The starting design is an antibody Fv modelled against TPR repeat-containing protein 04 from Orientia tsutsugamushi, of which the sequence shown may be a single domain.

Target: MLTDKYFNKGNSFFKLRKYQEAIKNYDVAIKCNPDSAEAYMNKGASLNELGRQQEAMESCNMAIKYDSDNVCAYQLANELAKKLKKSNLRIIN

Starting design: VH: QVQLVQSGAEVKKPGASVKVSCKAFGYTFTKYAIHWVRQAPGQGLEWVGWIIPKFGLSKYAQKFQGRVTMTRDTSISTAYMELSRLRSDDTAVYYCARKVIILRHRLLDVWGQGTMVTVSS VL: DIQMTQSPSSVSASVGDRVTIACRASQDIRNRLNWYQQRPGKAPQLLIYAASSLYSGVPSRFSGSGSGTDFTLTINSLQPEDFATYYCQQERIAPPTFGGGTKLEIK

Backbone model:
Amino acid sequence: MLTDKYFNKGNSFFKLRKYQEAIKNYDVAIKCNPDSAEAYMNKGASLNELGRQQEAMESCNMAIKYDSDNVCAYQLANELAKKLKKSNLRIIN
Amino acid sequence: QVQLVQSGAEVKKPGASVKVSCKAFGYTFTKYAIHWVRQAPGQGLEWVGWIIPKFGLSKYAQKFQGRVTMTRDTSISTAYMELSRLRSDDTAVYYCARKVIILRHRLLDVWGQGTMVTVSS
Amino acid sequence: DIQMTQSPSSVSASVGDRVTIACRASQDIRNRLNWYQQRPGKAPQLLIYAASSLYSGVPSRFSGSGSGTDFTLTINSLQPEDFATYYCQQERIAPPTFGGGTKLEIK
Repeated sequence: MLTDKYFNKGNSFFKLRKYQEAIKNYDVAIKCNPDSAEAYMNKGASLNELGRQQEAMESCNMAIKYDSDNVCAYQLANELAKKLKKSNLRIIN
Repeated sequence: QVQLVQSGAEVKKPGASVKVSCKAFGYTFTKYAIHWVRQAPGQGLEWVGWIIPKFGLSKYAQKFQGRVTMTRDTSISTAYMELSRLRSDDTAVYYCARKVIILRHRLLDVWGQGTMVTVSS
Repeated sequence: DIQMTQSPSSVSASVGDRVTIACRASQDIRNRLNWYQQRPGKAPQLLIYAASSLYSGVPSRFSGSGSGTDFTLTINSLQPEDFATYYCQQERIAPPTFGGGTKLEIK
């Protein structure tokens, strides 16, 4: 119940492109239900939109932990891995 | 119409292998995981494993580890399950099913018609 | 793995009857329980998800309840097409596991 409320509120902020507010609500949903793969997934997507790729990857990994066949989580993790690889190359150079 | 259509019945001898196909219609094949579930005659449902067609990534139930391989061909929207070193207790109907998420809940919403695999000497 | 225990294993009933089927999980699965119907010779079909939410197109005579470890499926005013085997399945903790089934037979 509470998990659904805050998850849905996070989704509403996500649709409005208010990603920090979305993350705040997904974090409340996770606190209420720590094995909510969907909340971790959408938090990861929000973090990616904010350019916080390492945090987004950590959130994706939690989504995969709790829903090991989540296609969207693997898709986002692959996109993040590419971004982090490019960022690491630029930092080294 | 979302549909999963499976290959026809197979009769095999012990020690052989079988490869069952599952063709998807009416949706984007690479968007959802496919689960494989079997049912021995007169018995309940037993999870075999899943595949993520987009990446070819799979996971198997412990009892099938080393004997089952799940693959796919995304160009024809088809998933495959191959079971090797067949035994008589592998005789079952093998189902593929699409996993979806509705309001944060995971479920198998569309099932193939099933493929009977009979293993007998 | 989470064990799912269904009872009874079979039940005989008449058209128009009300039937209740039980499912018990070996540990807390919150509301993460699905119910499937399998008619003779057919593939399973999803009826209920999240313990009590009816899947699209499922008649309102089906209802589900429970949370934690104890769940029930109720069929009000049985119809001829309802004579089938019913399976619960948990989706909280991998791997997904099914109950042993409850066969609903015509009396």

All structures and effects on binding described here are computed predictions, not measurements. Binder residues carry H: for the heavy chain or L: for the light chain, and target residues have no prefix. Numbering runs sequentially along each chain rather than following an antibody scheme.

The Fv sits across a largely acidic surface. H:K99 forms salt bridges with D67 and D69, while H:H35 hydrogen-bonds to D69 and H:A33 rests against it. In CDR-H2, H:W50, H:I52, H:K54, H:F55 and H:L57 together cover S68, D69 and the helical residues V71, Y74 and Q75. From CDR-H3, H:R104 pairs with D4, and H:R106 with E38 and D67. L:R30 and L:R92 pair with D35. Each variant is built on and compared with the baseline, meaning the best design so far.

## Variant 1: L:R30S

With L:R30S, the complex is predicted to be about as stable as before. The arginine's hydrogen bond to N33 and salt bridge with D35 disappear, and serine makes no lasting contact. Nearby L:R32 picks up a salt bridge with D35, which may compensate. The starting design remains the baseline.

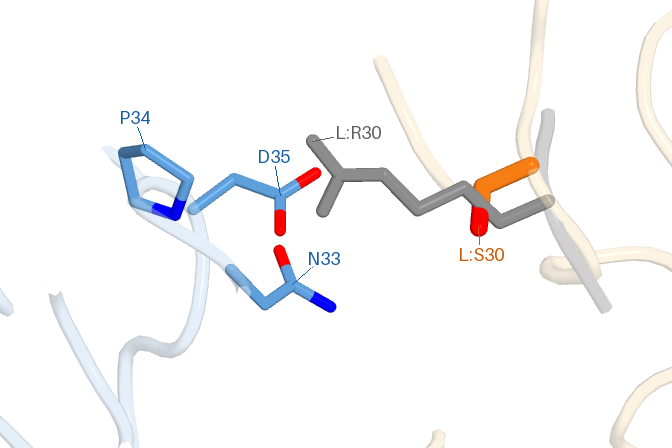
L:R30S beside N33, P34 and D35, with the old side chain gray, the new one orange and target residues blue. These views use one predicted model apiece and draw its polar contacts as dashes; the text goes by what most predictions agree on, which may be fewer bonds.

## Variant 2: H:R106F

Set against the baseline, H:R106F is computed to be far worse. The arginine lies against D67 and pairs with both it and E38, whereas the mutant cannot be placed reliably on the target. A phenyl ring probably suits these carboxylates poorly, offering neither charge nor hydrogen bonds. Arginine stays.

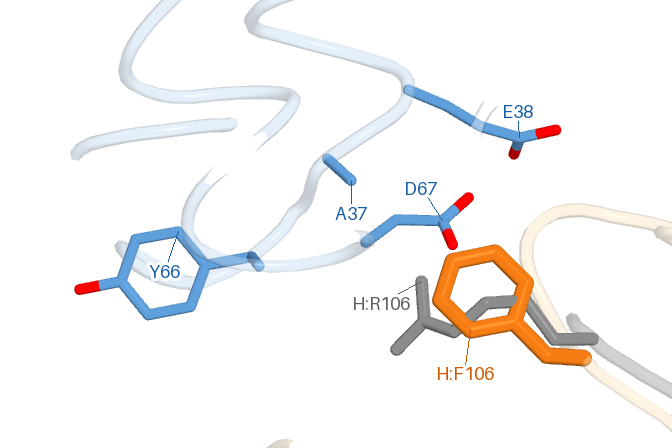
H:R106F with A37, E38, Y66 and D67.

## Variant 3: H:L103R, H:R104G, H:L108F, L:R32Y

Together, H:L103R, H:R104G, H:L108F and L:R32Y improve predicted affinity. L:Y32 hydrogen-bonds to N33, which the arginine only grazed. H:G104 gives up a salt bridge with D4 and packing against D4, F7 and E38, and H:W50 loses its hydrogen bond to S68. Positions H:103 and H:108 make no persistent contact before or after. The contacts do not readily explain the gain, and no single mutation can be credited. All four enter the baseline.

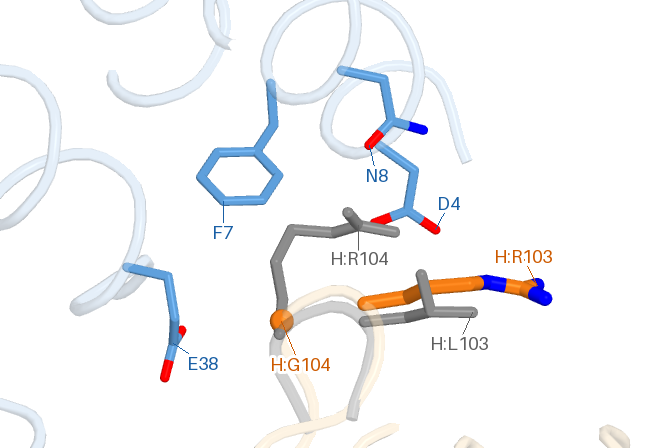
H:R104G and H:L103R with D4, F7, N8 and E38.

## Variant 4: H:T30M

Relative to the baseline, H:T30M leaves the modelled association essentially unaltered. Threonine and methionine alike only brush V71 from CDR-H1, so the longer side chain apparently finds nothing more to bury. The mutation is not kept.

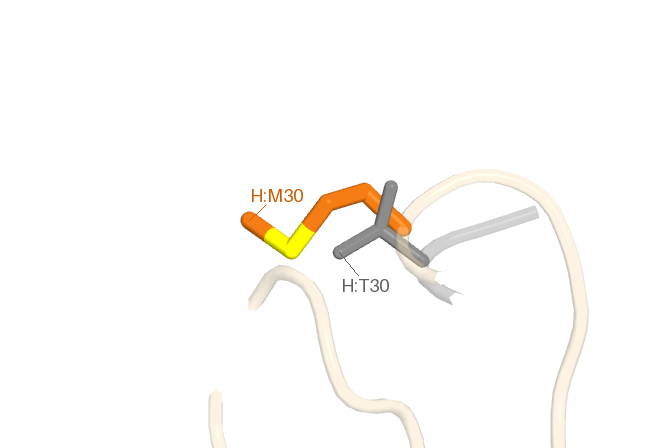
H:T30M, with no target residue near enough to draw.

## Variant 5: H:I52T, H:L57D, H:G104S, L:N31S

If the binder acquires H:I52T, H:L57D, H:G104S and L:N31S, the complex is expected to be far less stable. No dependable binding arrangement emerges. In the baseline, H:I52 lies against D69, V71 and Y74, and H:L57 against Y74, while the other two sites are marginal. Making this hydrophobic patch polar, and adding negative charge near an acidic surface, is a plausible cause, though not an isolated one. The baseline stands.

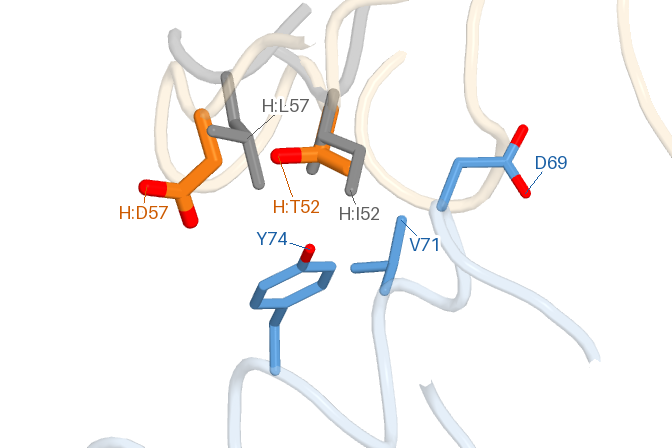
H:I52T and H:L57D with D69, V71 and Y74.

## Variant 6: H:A33S

The prediction for H:A33S is better than for the baseline. Serine preserves alanine's packing against D69 and adds a hydrogen bond to it. The hydroxyl seems small enough to fit this CDR-H1 site while giving the aspartate another polar partner. H:S33 is carried forward.

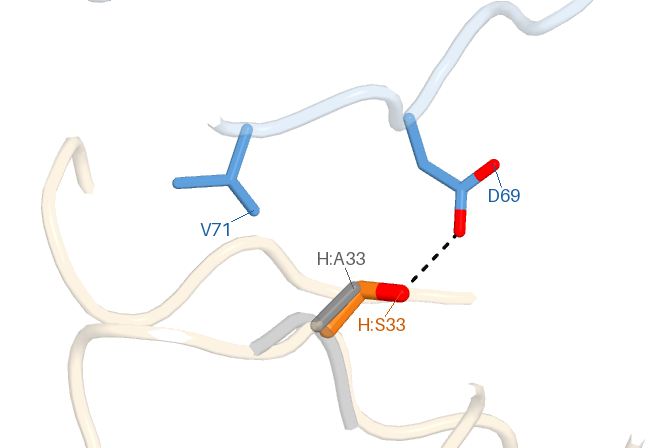
H:A33S beside D69 and V71.

## Variant 7: H:K31W

H:K31W leaves predicted affinity about where it is. Like the lysine, tryptophan makes only glancing contact with V71, suggesting that neither charge nor aromatic bulk matters much at this edge of CDR-H1. The baseline keeps lysine.

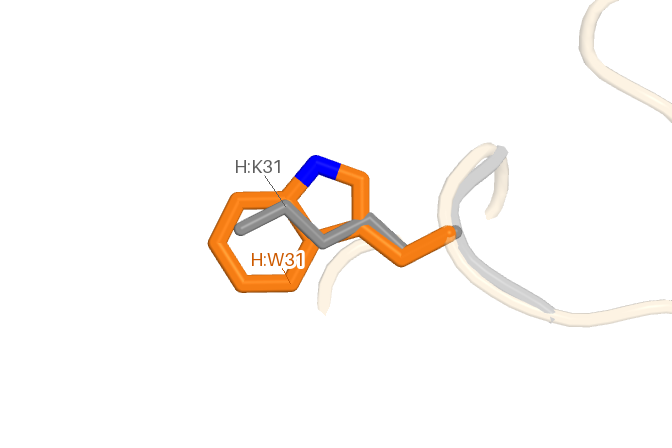
H:K31W, with no target residue within drawing range.

## Variant 8: H:W50N, H:I101K, H:H105N, L:Y32Q

Relative to the baseline, H:W50N, H:I101K, H:H105N and L:Y32Q greatly weaken the modelled association. H:N50 replaces tryptophan's packing with hydrogen bonds to D69 and the S68 backbone. H:K101 loses isoleucine's close fit against E38, H:N105 no longer grazes D4, and L:Q32 loses the bond to N33.

The Fv also shifts. H:F55 moves from Y74 to V71, H:K54 leaves Q75 and H:K99 loses its salt bridge with D67, while H:K59 meets Y74 and L:R30 pairs with D35. The new contacts apparently cannot replace the original fit, and the set is discarded.

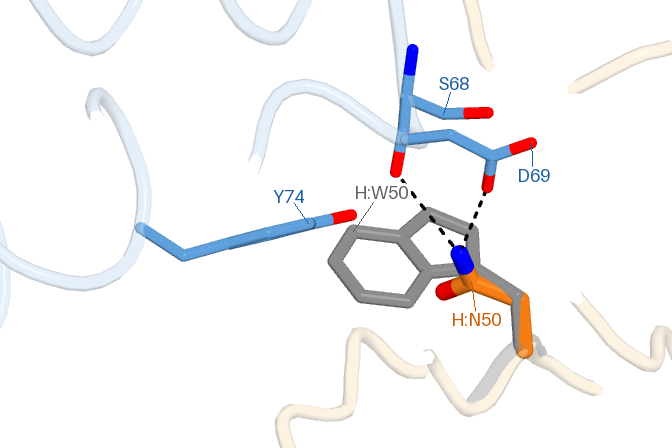
H:W50N with S68, D69 and Y74, the old binder superposed on the new pose.

## Variant 9: H:F55L

With H:F55L, the complex is predicted to be less stable. Phenylalanine spans Y74 and Q75, whereas leucine retains only Y74. Elsewhere, L:R30 loses a hydrogen bond to the C32 backbone. The broad ring probably covers this helical surface better than a shorter, branched side chain. Phenylalanine is retained.

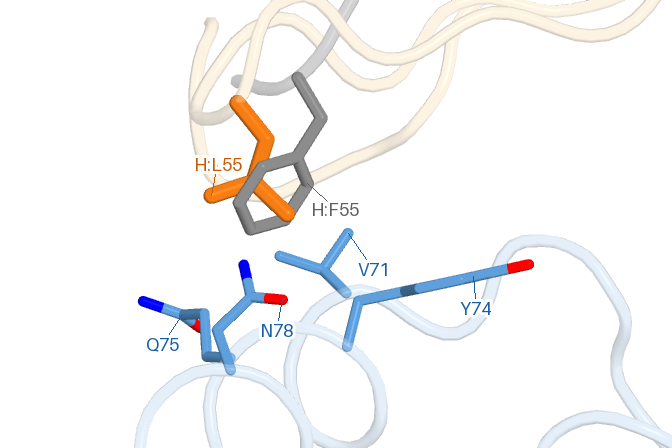
H:F55L with V71, Y74, Q75 and N78.

## Variant 10: H:K31F, H:F55L, L:R30N, L:N31M

The combination of H:K31F, H:F55L, L:R30N and L:N31M is computed to be far worse than the baseline. H:L55 again misses Q75, and H:F31 remains peripheral to V71. L:N30 loses the arginine's contacts with C32 and N33, and L:M31 loses a faint contact with M1. The drop exceeds that of H:F55L alone, implying a further cost among the other mutations. None is kept.

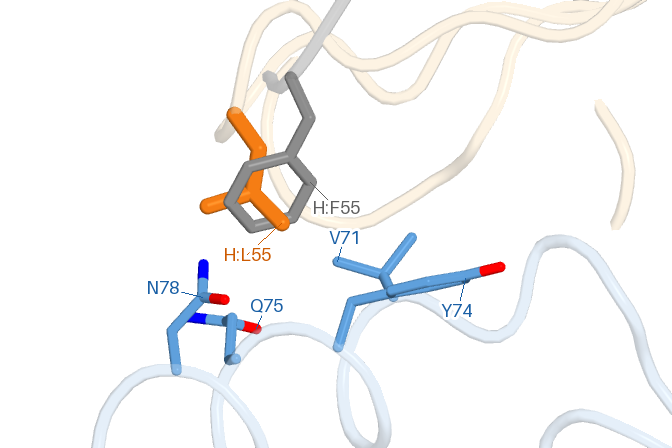
The H:F55L site of this variant, with V71, Y74, Q75 and N78.

## Variant 11: H:K31V, H:Y32M, H:L57F, L:R30E

Jointly, H:K31V, H:Y32M, H:L57F and L:R30E sharply weaken predicted affinity. The CDR-H1 positions still skim V71, and H:F57 still meets Y74. L:E30 abandons C32 and N33 for M1. L:R92 gains a hydrogen bond to N33, while H:R106 loses its bond to the Y66 backbone. Serine was tolerated at L:30 in the starting design, so repulsion between glutamate and nearby D35 may contribute, although the effect is not isolated. The baseline is unchanged.

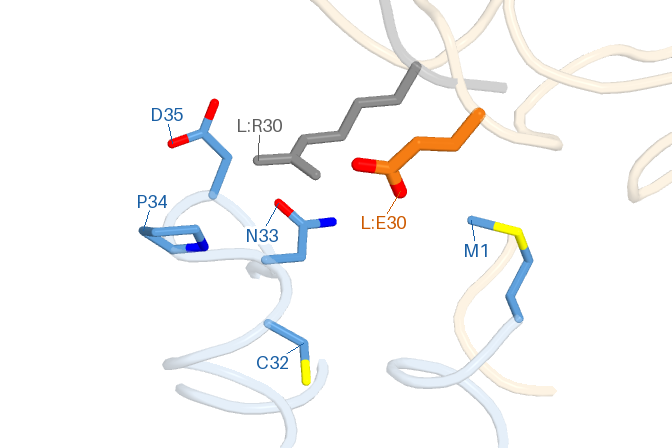
L:R30E with M1, C32, N33, P34 and D35.

## Variant 12: H:W50D, H:L57S, H:K99V, H:G104S

Compared with the baseline, H:W50D, H:L57S, H:K99V and H:G104S severely weaken the modelled association. The Fv's placement becomes too uncertain to assign new contacts. The mutations remove the lysine paired with D67 and D69, shrink a side chain covering Y74, and put a carboxylate where tryptophan met S68 and D69. Lost packing and charge repulsion are both likely, while H:G104 had little contact to lose. The set is dropped.

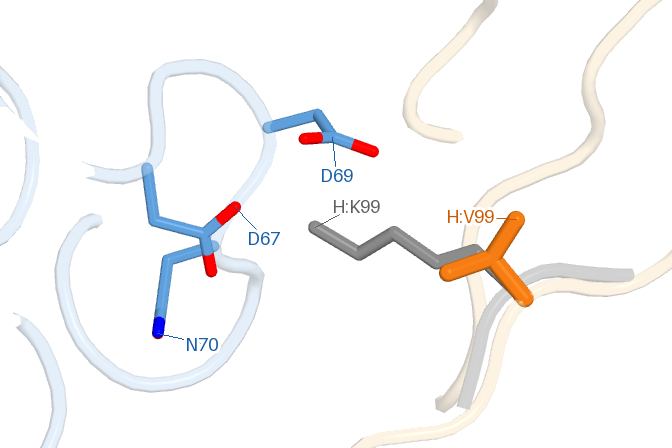
H:K99V with D67, D69 and N70, the variant superposed on the earlier design's pose.

## Variant 13: H:R106K

If the binder acquires H:R106K, the complex is expected to be about equally stable. Lysine keeps the Y66 backbone bond and the packing against D67, though not the salt bridge. The H:G104 backbone gains a bond to E38, L:Y32 meets D35, and L:R30 trades its C32 bond and N33 packing for a salt bridge with D35. Taken with H:R106F, this suggests that the site needs a long, positive hydrogen-bond donor. The baseline keeps arginine.

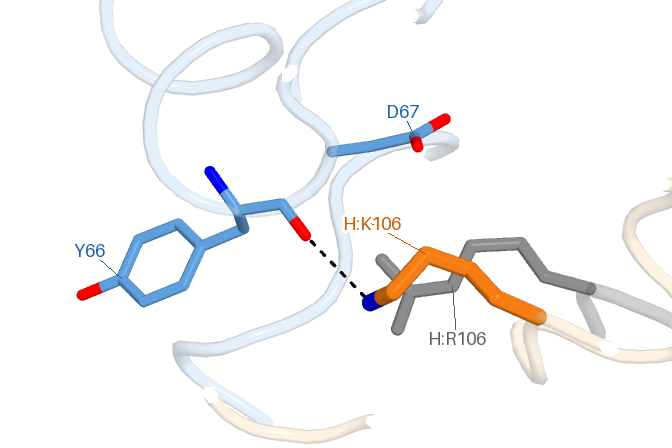
H:R106K beside Y66 and D67.

## Variant 14: H:S33A, H:I52L, H:R103N, L:Y32R

The prediction for H:S33A, H:I52L, H:R103N and L:Y32R is worse than for the baseline. H:A33 cannot hydrogen-bond to D69 as serine does, H:L52 loses V71, and H:N103 stays marginal. L:R32 exchanges the N33 bond for a salt bridge with E38, and L:R30 loses its C32 bond. Undoing the favorable H:A33S probably explains part of the decline. Nothing is carried forward.

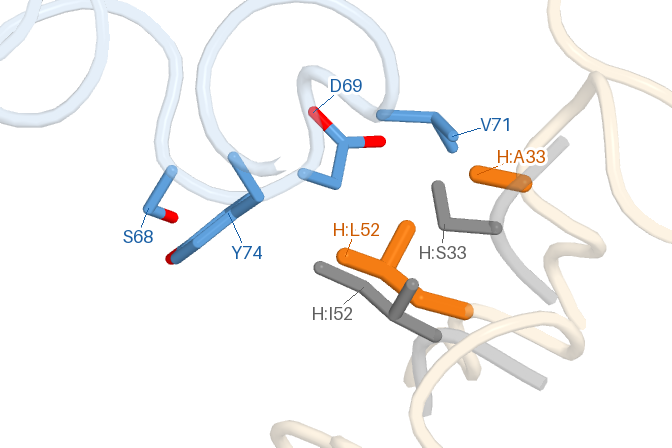
H:I52L and H:S33A with S68, D69, V71 and Y74.

## Variant 15: H:R103L

H:R103L leaves predicted affinity much as it is. Arginine only grazes N8, and leucine lightly brushes D4, F7 and N8. This reversion suggests that H:R103 is not needed to sustain the gain of variant 3, although it remains in the baseline.

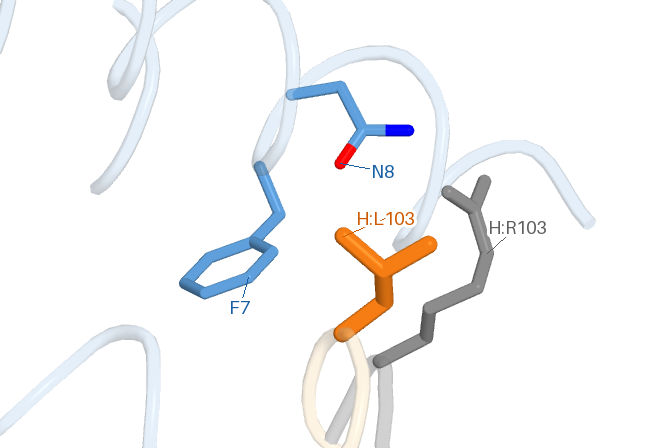
H:R103L near F7 and N8.

## Variant 16: H:I52N, H:K54L, H:I101V, L:Y32R

Relative to the baseline, H:I52N, H:K54L, H:I101V and L:Y32R weaken the modelled association. H:N52 keeps V71 but loses D69 and Y74. H:L54 reaches V71 as well as Q75, while H:F55 moves from Q75 to N78. H:V101 preserves contact with E38, and L:R32 again swaps N33 for E38. Poorer CDR-H2 packing or loss of the tyrosine could be responsible. The baseline stands.

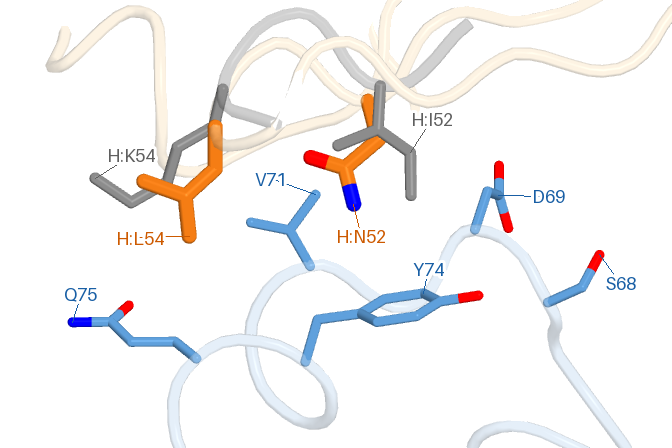
H:I52N and H:K54L with S68, D69, V71, Y74 and Q75.

## Variant 17: L:E91Y

With L:E91Y, the complex is predicted to be more stable. Neither residue at this CDR-L3 position contacts the target consistently, so direct contacts do not explain the result. Removing negative charge near an acidic target may help, or tyrosine may support neighboring loops. L:Y91 joins the baseline.

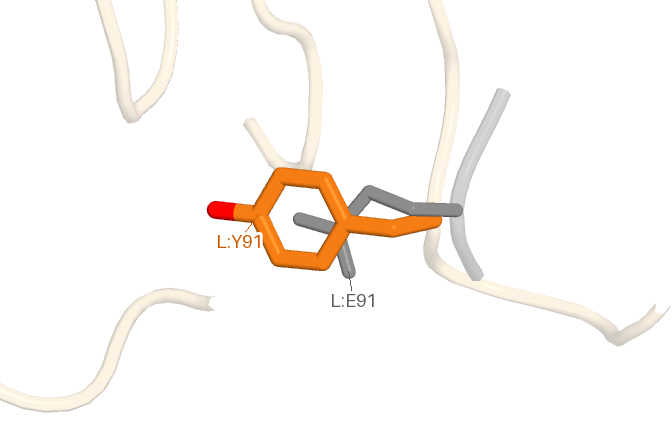
L:E91Y, with no target residue close enough to show.

## Variant 18: H:G104H

Set against the baseline, H:G104H is computed to be worse. Glycine scarcely reaches F7 and E38, whereas histidine lies against F7 and hydrogen-bonds to D4 and S36. However, H:H105 and L:N31 lose their own bonds to D4, and L:N31 loses its packing against M1. The larger residue seems to displace more useful interactions than it supplies. Glycine stays.

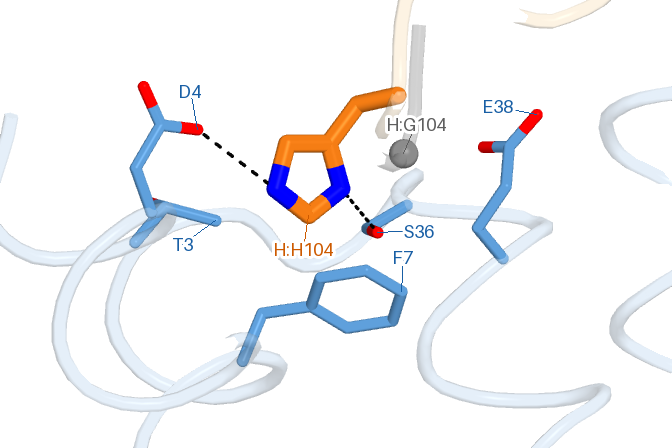
H:G104H with T3, D4, F7, S36 and E38.

## The final design and the target's preferences

Variant 17 is the best design overall, with a confidently modelled interface and far better predicted binding than the start. It carries H:A33S, H:L103R, H:R104G, H:L108F, L:R32Y and L:E91Y.

Final design: VH: QVQLVQSGAEVKKPGASVKVSCKAFGYTFTKYSIHWVRQAPGQGLEWVGWIIPKFGLSKYAQKFQGRVTMTRDTSISTAYMELSRLRSDDTAVYYCARKVIIRGHRLFDVWGQGTMVTVSS VL: DIQMTQSPSSVSASVGDRVTIACRASQDIRNYLNWYQQRPGKAPQLLIYAASSLYSGVPSRFSGSGSGTDFTLTINSLQPEDFATYYCQQYRIAPPTFGGGTKLEIK

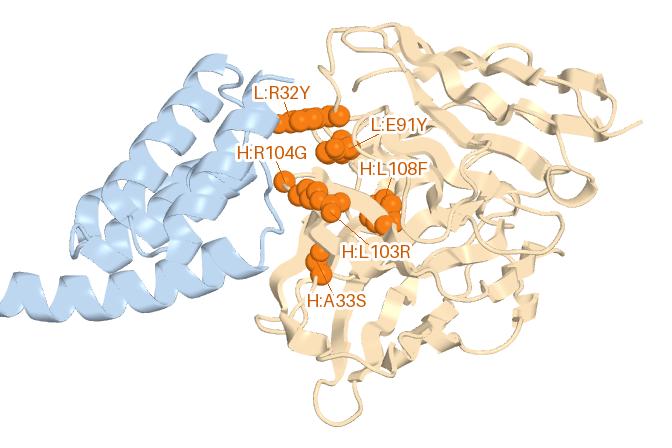
The whole final complex, with the target pale blue, the binder pale orange and side chains that differ from the start as orange spheres.

The predictions favor positive charge and hydrogen-bond donors against the target's acidic residues. H:K99 pairs with D67 and D69, supported at D69 by H:H35 and a small hydroxyl at H:33. Position H:106 accepts arginine or lysine beside Y66 and D67. In the light chain, L:R92 pairs with D35, and L:R30 and L:Y32 bond to N33, while L:N31 joins H:H105 at D4.

From S68 to Q75, the predictions favor hydrophobic cover by H:W50, H:I52, H:F55 and H:L57, with phenylalanine preferred to leucine at H:55. Evidence for the other three comes only from combined mutations. Glycine is preferred to histidine at H:104, and tyrosine to glutamate at L:91, whereas single changes at H:30, H:31 and H:103 make little difference.

The predictions argue against removing the central positive charges, making the CDR-H2 patch polar, or adding carboxylates near the acidic loops. They also disfavor added bulk that gains contacts at its neighbors' expense.